Scientist: The target is a DUF2442 domain-containing protein from Thiotrichaceae: MNSAVNTPWVKPVKVVAHKNYHLDVVMEDEREFCLDLSGLINRRQIFWRLKNSHYFKQVNIDPLGGLCWPEGEDISPEKILHYVVT

The starting binder is a nanobody: QVQLVESGGGLVQAGGSLRLSCAVSGRNADAYAVGWFRQAPGKEREFVATIGHFLGRTLYADSVKGRFTISRDTAKNMVFLQMNSLKIEDTALYYCAVLLGYYPRPEEYLSAALYWGQGTQVTVSS

Predicted starting complex, target first:
Amino acid sequence: MNSAVNTPWVKPVKVVAHKNYHLDVVMEDEREFCLDLSGLINRRQIFWRLKNSHYFKQVNIDPLGGLCWPEGEDISPEKILHYVVT
Amino acid sequence: QVQLVESGGGLVQAGGSLRLSCAVSGRNADAYAVGWFRQAPGKEREFVATIGHFLGRTLYADSVKGRFTISRDTAKNMVFLQMNSLKIEDTALYYCAVLLGYYPRPEEYLSAALYWGQGTQVTVSS
């Protein structure tokens, strides 16, 4: 049986963009986390569009449980919780 | 860093009420779920209540359910614990903490705490 922070990967069911490149997510097991994507956006050129707050707010959940944006930016499902604010 | 400052503790008669406050400041202060915990003399620290950042959901330890209410003023980054119908057994040092996230199960919150306040003493007398 896994602890709260060591639970096996589960899919998000809701995502909402917040200020400062944060995302609020609800997972299918009802846990909620705040993610900070500022480091990713600043280090990876491919995410350049996410610096625009209007575009950042267009995040969605793809059928496999990843996070995605309209022009093809994505975060793999298994990496989502790596970005939890700590 | 995140800084937490508790206030509102004191001496109160059994059956009375107190309201604890937790001021959260620092980097990402508005991104955290917040919990209240307590530690009585000779006992381990235990979970009391939590409020989530995103949906505002709350969860309470069975021992305080119906008597304590956690609430949040998001604009001020303040979290409150209204403690009613206080019992001698509620005597403890009360801590607030920021949490990794909101969890639906109380037993997981001690391991989810990231940063702690210094605590405020609540003493309930007969």
């Amino acid at each position: 049986m896994n602890s709260a922070v060591n639970t096996p990967w589960v899919k998000p069911v809701k995502v909402v963009a917040h200020k400062n490149y944060h995302l609020d997510v609800v997972m299918e097991d009802e846990r909620e986390f705040c993610l900070d994507l500022s480091g990713l956006i600043n280090r990876r050129q491919i995410f350049w569009r996410l610096k625009n707050s209007h575009y950042f707010k267009q995040v969605n959940i793809d059928p496999l449980g990843g996070l995605c944006w309209p022009e093809g930016e994505d975060i793999s499902p298994e990496k989502i919780l790596h970005y939890v604010v700590t | 860093q995140v800084q937490l400052v508790e206030s509102g503790g004191g001496l109160v008669q059994a059956g009375g009420s107190l309201r604890l406050s937790c001021a959260v400041s620092g980097r990402n202060a508005d991104a955290y779920a917040v919990g209240w915990f307590r530690q009585a003399p000779g006992k381990e620290r235990e979970f009391v209540a939590t409020i989530g950042h995103f949906l505002g959901r709350t969860l309470y330890a069975d021992s305080v359910k119906g008597r304590f209410t956690i609430s949040r003023d998001t604009a001020k980054n303040m979290v409150f614990l209204q403690m009613n119908s206080l019992k001698i057994e509620d005597t403890a040092l009360y801590y607030c903490a920021v949490l990794l996230g909101y969890y639906p199960r109380p037993e997981e919150y001690l391991s989810a705490a990231l940063y702690w306040g210094q605590g405020t003493q609540v003493t309930v007398s007969s």

Where does it sit?

Colleague: Every structure and outcome here is a computer prediction of binding, with nothing measured. Numbering runs sequentially along each chain, without an antibody scheme. The binder's three loops cover target strands spanning Lys14 to Asp36, plus the tail at Val84 to Thr86. CDR1 reaches target His22 and the tail, CDR2 lies over Val16, Val26 and Glu32, and CDR3 runs alongside Glu30 to Phe33.

Scientist: In CDR2, Arg57 forms a salt bridge with target Glu32 and a hydrogen bond to the Glu30 backbone. What does Arg57→Leu do?

Colleague: It gives a poorer predicted binder. Leucine only grazes target Glu32, and probably suits this acidic spot less because it offers neither charge nor a side-chain hydrogen bond.

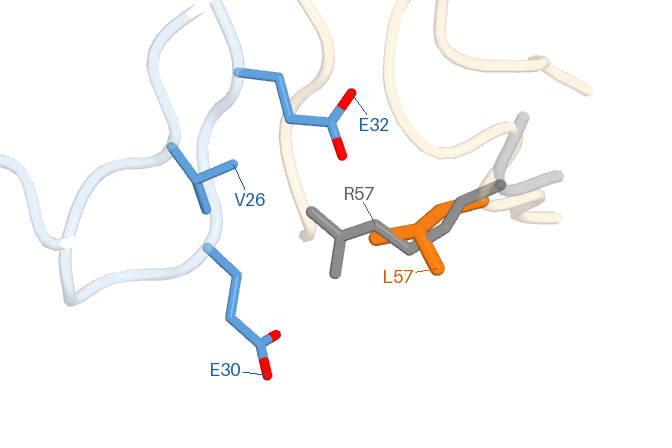
Arg57→Leu, with the old side chain gray, the new one orange, and target Val26, Glu30 and Glu32 blue. Throughout, dashed lines are the polar contacts of just the one model drawn; the description keeps to bonds found in a majority of the models.

Scientist: Gly101 in CDR3 just brushes target Glu32 and Phe33. How about Gly101→Pro?

Colleague: The calculation strongly disfavors it. Proline meets target Arg31 and Phe33, but binder Tyr103, Pro104 and Leu114 each lose a contact, suggesting that the loop shifts to accommodate it.

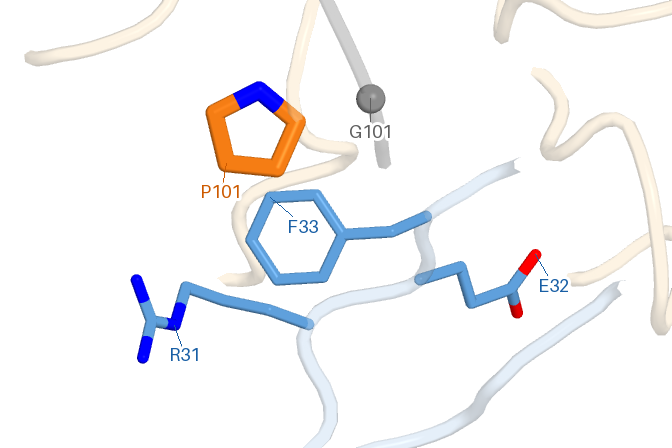
Gly101→Pro beside target Arg31, Glu32 and Phe33.

Scientist: In CDR1, Asn28 touches target His22 and Val85, while Asp30 pairs with target Lys19. And Asn28→Lys + Asp30→Gln?

Colleague: Predicted binding is about level, so the starting design stays. Lysine trades target His22 for a salt bridge with Asp36, and glutamine finds no lasting partner. Gains and losses may cancel.

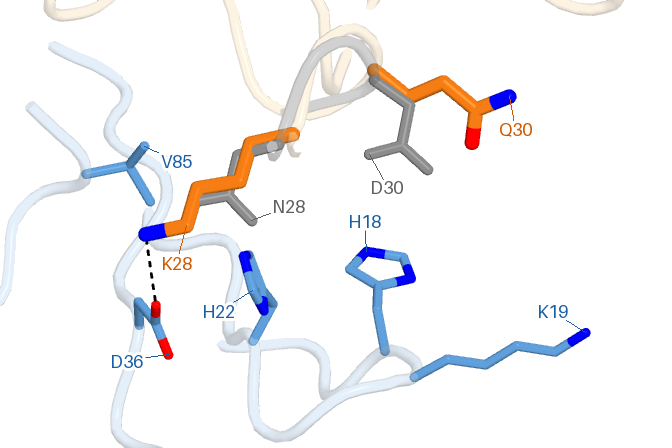
Asn28→Lys + Asp30→Gln near target Lys19, His22, Asp36 and Val85.

Scientist: Phe54 in CDR2 rests against target Lys14, Val16, Asp24 and Val26. What happens with Phe54→Tyr?

Colleague: That variant is a poorer predicted binder. The same contacts remain, so they don't explain it; partly burying the hydroxyl might carry a cost.

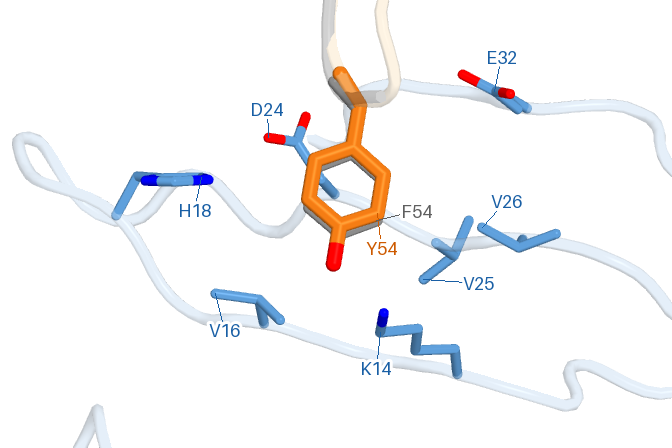
Phe54→Tyr among target Lys14, Val16, Asp24 and Val26.

Scientist: What about Gly101→Asp, where glycine skims target Glu32 and Phe33?

Colleague: It is heavily disfavored, and no reliable bound arrangement emerges. Crowding and repulsion from target Glu32 are both plausible.

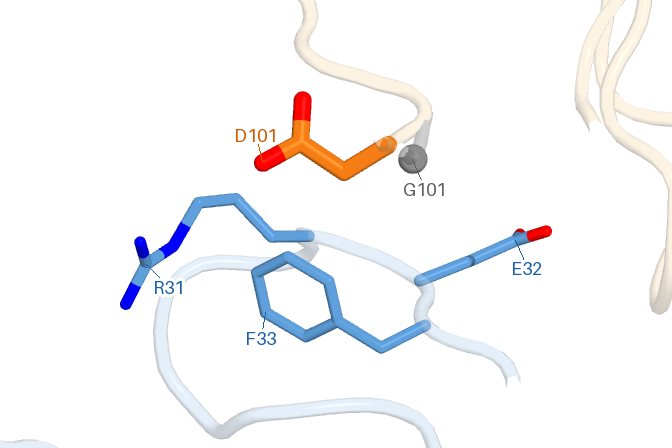
Gly101→Asp with target Arg31, Glu32 and Phe33.

Scientist: And Phe54→Ile, replacing the ring that covers target Val16 and Val26?

Colleague: A much poorer predicted binder results. Isoleucine touches target Asp24 and Glu32, leaving Lys14 and both valines. Hydrophobicity alone seems insufficient without the ring's reach and flat shape.

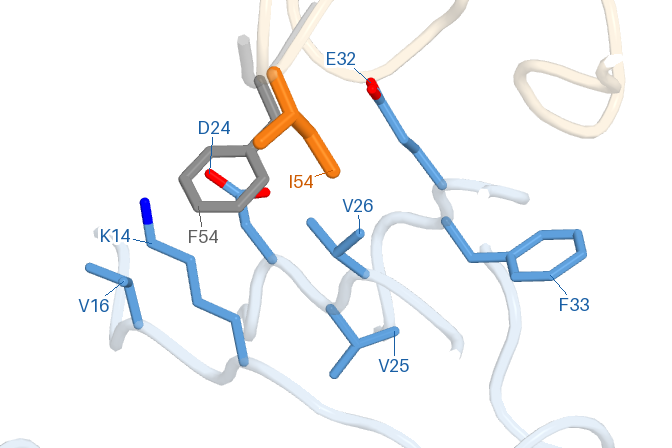
Phe54→Ile near target Val16, Asp24, Val26 and Glu32.

Scientist: Phe54→Ile + Arg57→Leu changes both that ring and the partner of target Glu32. How does the pair fare?

Colleague: The calculation disfavors it sharply. Isoleucine contacts target Asp24 through Val26 and Glu32, and leucine meets Glu30. New backbone hydrogen bonds from binder residues 53 and 54 to target Glu32 apparently cannot replace the ring and salt bridge.

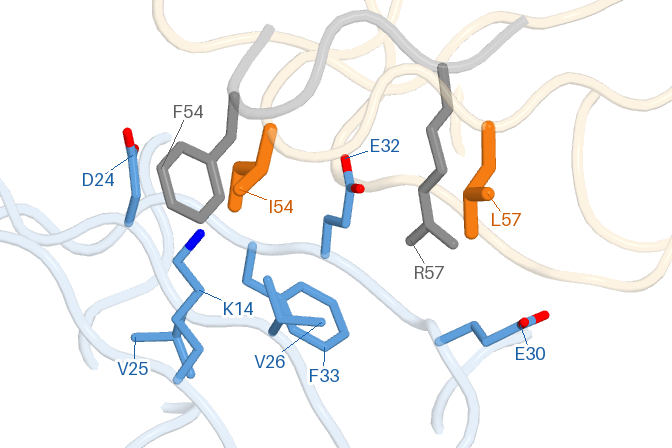
Phe54→Ile + Arg57→Leu with target Asp24, Val26, Glu30 and Glu32.

Scientist: Binder Leu55 lies against target Glu32 and hydrogen-bonds to it through its own backbone. Binder Tyr103 touches target Ala4, Arg31 and Phe33. What of Leu55→Trp + Tyr103→Asn?

Colleague: Together they make a poorer predicted binder. Tryptophan spreads onto the patch used by binder Phe54, which loses target Val26, while asparagine keeps only target Arg31. Either substitution could be responsible.

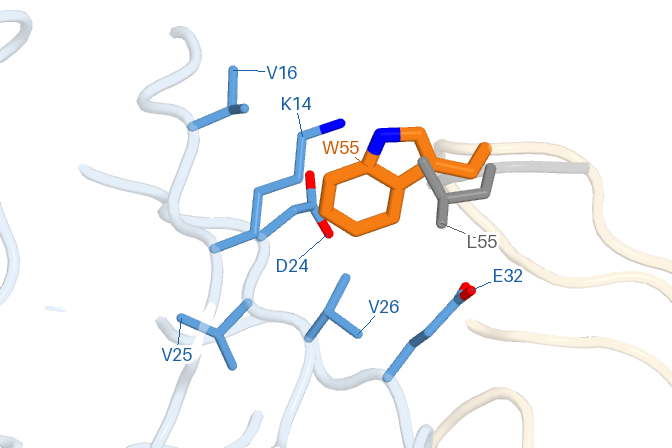
Leu55→Trp beside target Lys14, Asp24, Val26 and Glu32.

Scientist: And Leu55→Val alone, at that contact with target Glu32?

Colleague: It is disfavored. Valine hardly reaches Glu32 and the backbone hydrogen bond disappears, perhaps because the shorter, beta-branched side chain seats the loop differently.

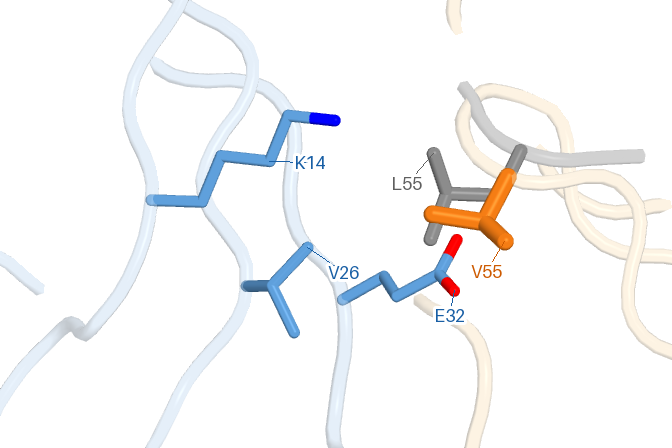
Leu55→Val near target Lys14, Val26 and Glu32.

Scientist: Binder Tyr102 pairs backbone to backbone with target Glu32, and Phe54 covers the target's valine patch. What does Phe54→Tyr + Tyr102→Asn give?

Colleague: A far poorer predicted binder, which cannot be placed with confidence. Phe54→Tyr alone cost less, so losing the ring at 102 probably adds harm, possibly by loosening the backbone pairing.

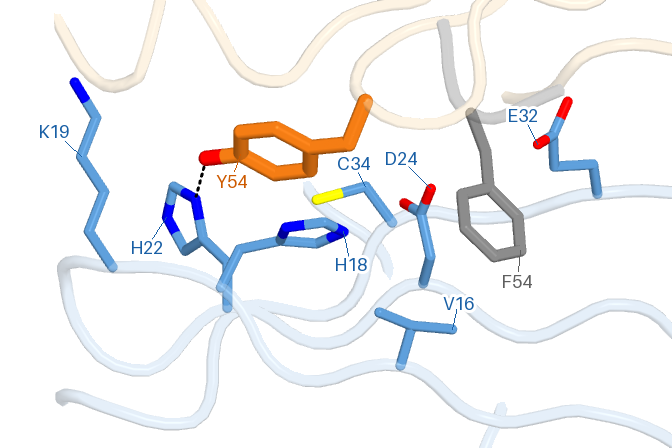
Phe54→Tyr with target Val16, His18, Asp24 and Glu32.

Scientist: Tyr115 in CDR3 makes glancing contact with target Thr86. How does Tyr115→Thr do?

Colleague: The prediction is essentially unchanged, and the substitution isn't kept. Threonine has no persistent target contact, but there was probably little to lose.

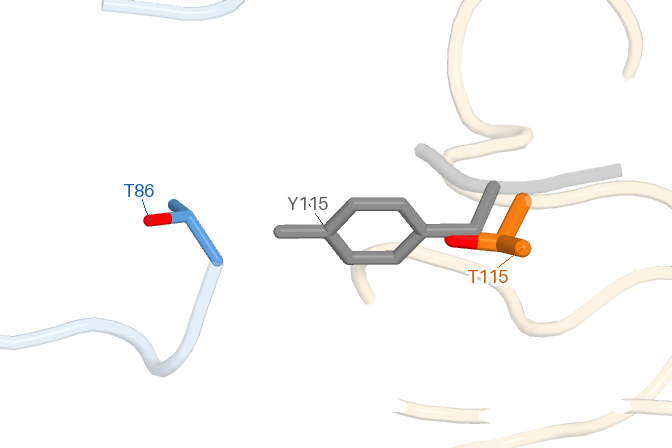
Tyr115→Thr beside target Thr86.

Scientist: Tyr32 in CDR1 leans on target Val85 and hydrogen-bonds to the Thr86 backbone, while binder Ala113 has no regular partner. What about Tyr32→Phe + Ala113→Val?

Colleague: The calculation favors this variant, which becomes the best design so far. Phenylalanine gives up the hydrogen bond and nestles against target Val85 and Thr86, while valine makes no stable contact. Binder Leu100 also gains target Phe33, and binder Tyr115 settles against Thr86. Closer packing may explain the gain, though neither substitution is isolated.

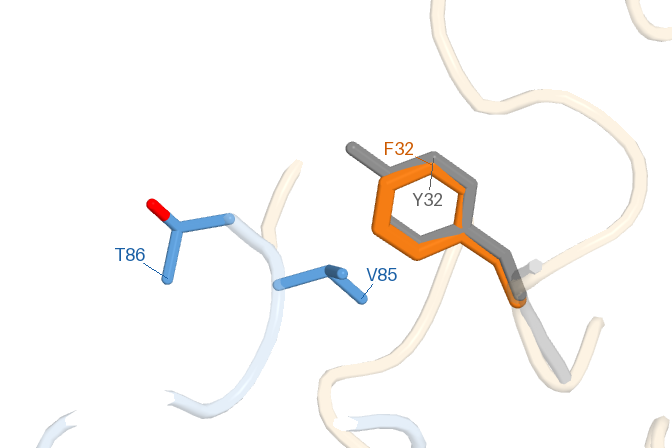
Tyr32→Phe beside target Val85 and Thr86.

Scientist: With both carried forward, what does Phe54→Met + Leu55→Pro do to the residues touching the target's valine patch and Glu32?

Colleague: The pair is strongly disfavored. Methionine retains only target Asp24 and Val26, proline makes no lasting contact, and binder Arg57 loses its hydrogen bond to target Glu30. Reduced coverage and a distorted loop could both contribute.

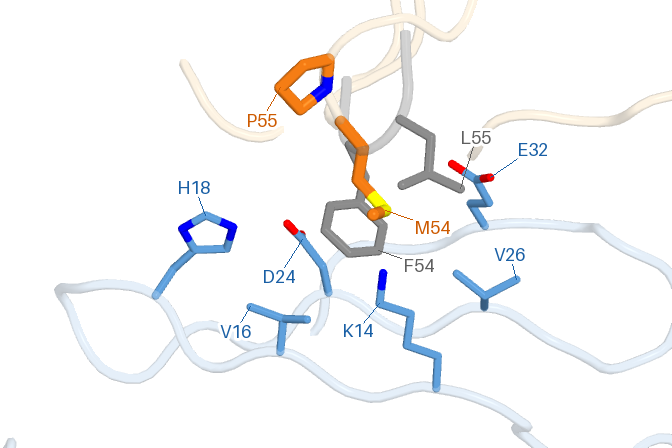
Phe54→Met + Leu55→Pro near target Val16, Asp24, Val26 and Glu32.

Scientist: And Phe54→Asp, where the ring meets target Lys14, Val16, Asp24 and Val26?

Colleague: It is a much poorer predicted binder, with no dependable placement. A short carboxylate is probably ill suited to two valines and a neighboring acid.

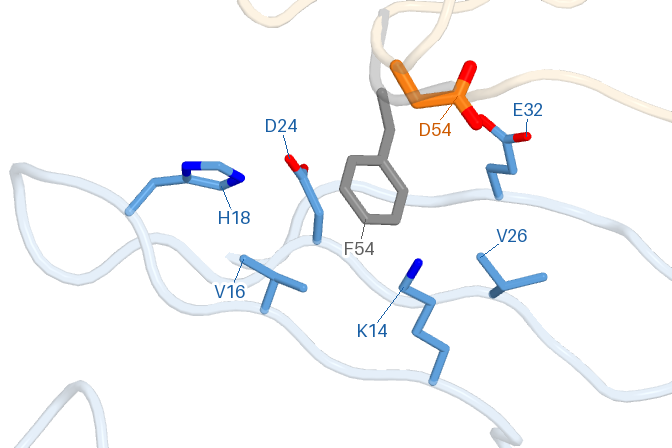
Phe54→Asp, laid onto the earlier design's pose, with target Lys14, Val16, Asp24 and Val26.

Scientist: How does Gly101→Asp fare in this newer background, at the light contact with target Glu32 and Phe33?

Colleague: Again the calculation heavily disfavors it. Aspartate scarcely engages either residue, while binder Asp30, Pro104 and Tyr115 lose contacts. The added side chain may unsettle the wider fit.

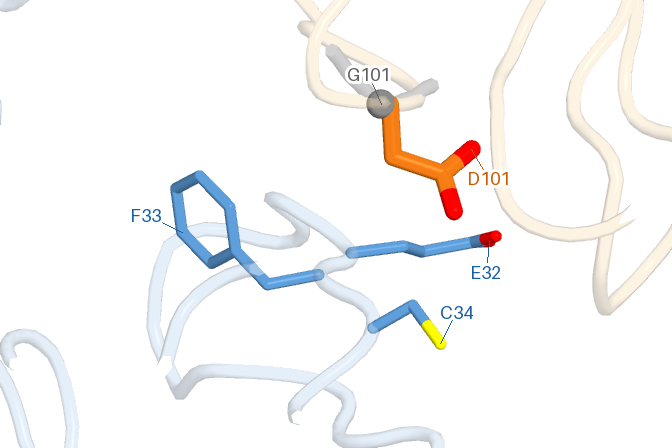
Gly101→Asp near target Glu32, Phe33 and Cys34.

Scientist: What about Arg57→Tyr, where arginine bonds to target Glu30 and Glu32?

Colleague: That yields a far poorer predicted binder. Tyrosine loses both bonds and merely brushes Glu32. As with leucine, the missing positive charge is a likely cause.

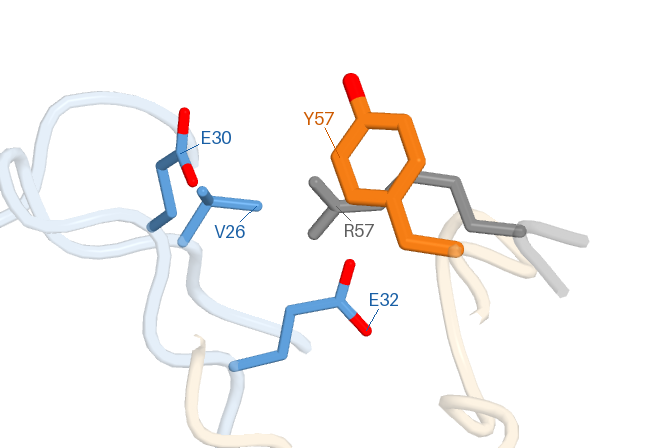
Arg57→Tyr with target Val26, Glu30 and Glu32.

Scientist: And Gly101→Ala, adding a methyl group where glycine grazes target Glu32 and Phe33?

Colleague: It too is sharply disfavored. Alanine touches target Phe33, but binder Leu100 and Tyr103 both lose that ring. Alongside proline and aspartate, this suggests the position needs glycine's small size or backbone freedom.

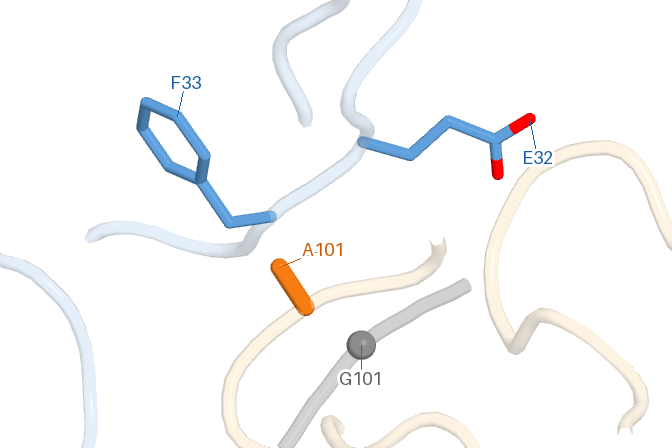
Gly101→Ala beside target Glu32 and Phe33.

Scientist: Pro104 in CDR3 sits against target Glu30 and Arg31. What follows from Pro104→His?

Colleague: The variant is a much poorer predicted binder. Histidine instead contacts target Asp29, hydrogen-bonding to its backbone, and binder Leu55 loses its bond to target Glu32. Proline's compact, rigid ring probably holds a useful loop shape.

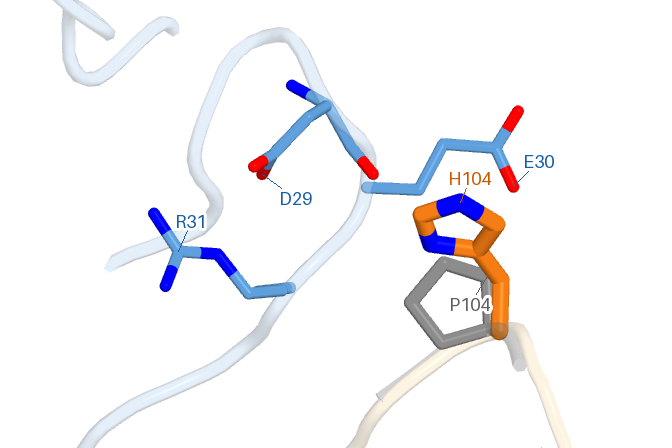
Pro104→His near target Asp29, Glu30 and Arg31.

Scientist: Leu100 in CDR3 touches target Phe33 and Val84. How about Leu100→Arg?

Colleague: It makes a better predicted binder and is kept. Arginine preserves both contacts and adds a hydrogen bond to the backbone of target Leu81, although binder Asp30 loses its salt bridge. Its long stem likely stands in for leucine while its tip reaches a carbonyl.

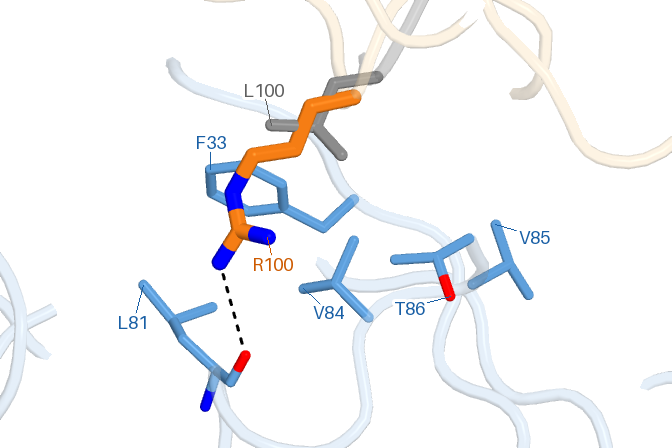
Leu100→Arg among target Phe33, Leu81 and Val84.

Scientist: Which design comes out best overall?

Colleague: The one carrying Tyr32→Phe + Leu100→Arg + Ala113→Val, a far better predicted binder than the start, with a confidently modelled interface: QVQLVESGGGLVQAGGSLRLSCAVSGRNADAFAVGWFRQAPGKEREFVATIGHFLGRTLYADSVKGRFTISRDTAKNMVFLQMNSLKIEDTALYYCAVLRGYYPRPEEYLSAVLYWGQGTQVTVSS

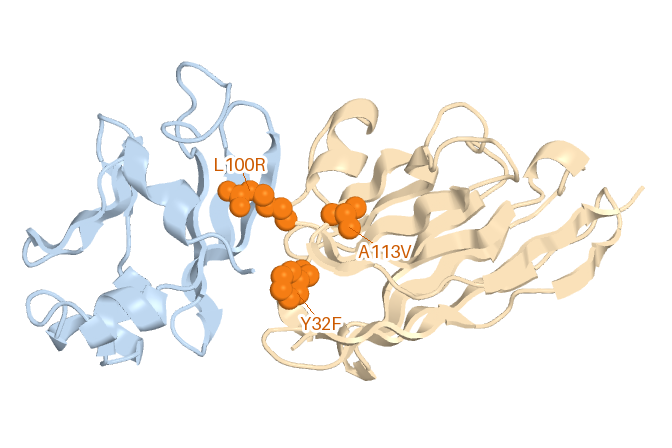
The final complex, with the target pale blue, the binder pale orange, and side chains that differ from the start as orange spheres.

Scientist: What does this target want from a binder?

Colleague: In CDR2, the predictions favor phenylalanine at 54 over the target's valine patch, leucine at 55, and arginine at 57 facing target Glu30 and Glu32. In CDR3, they favor glycine at 101, proline at 104, and arginine at 100 for combined packing and hydrogen bonding. Keeping binder Tyr102 and Tyr103 along the target strand, and placing Phe32 against the tail, also look useful, though that evidence comes from paired substitutions. Binder positions 28, 30 and 115 appear more tolerant.

The calculation argues against adding a side chain at 101, removing the charge at 57, or replacing the ring at 54, even with tyrosine. New contacts seldom make up for disturbing that core.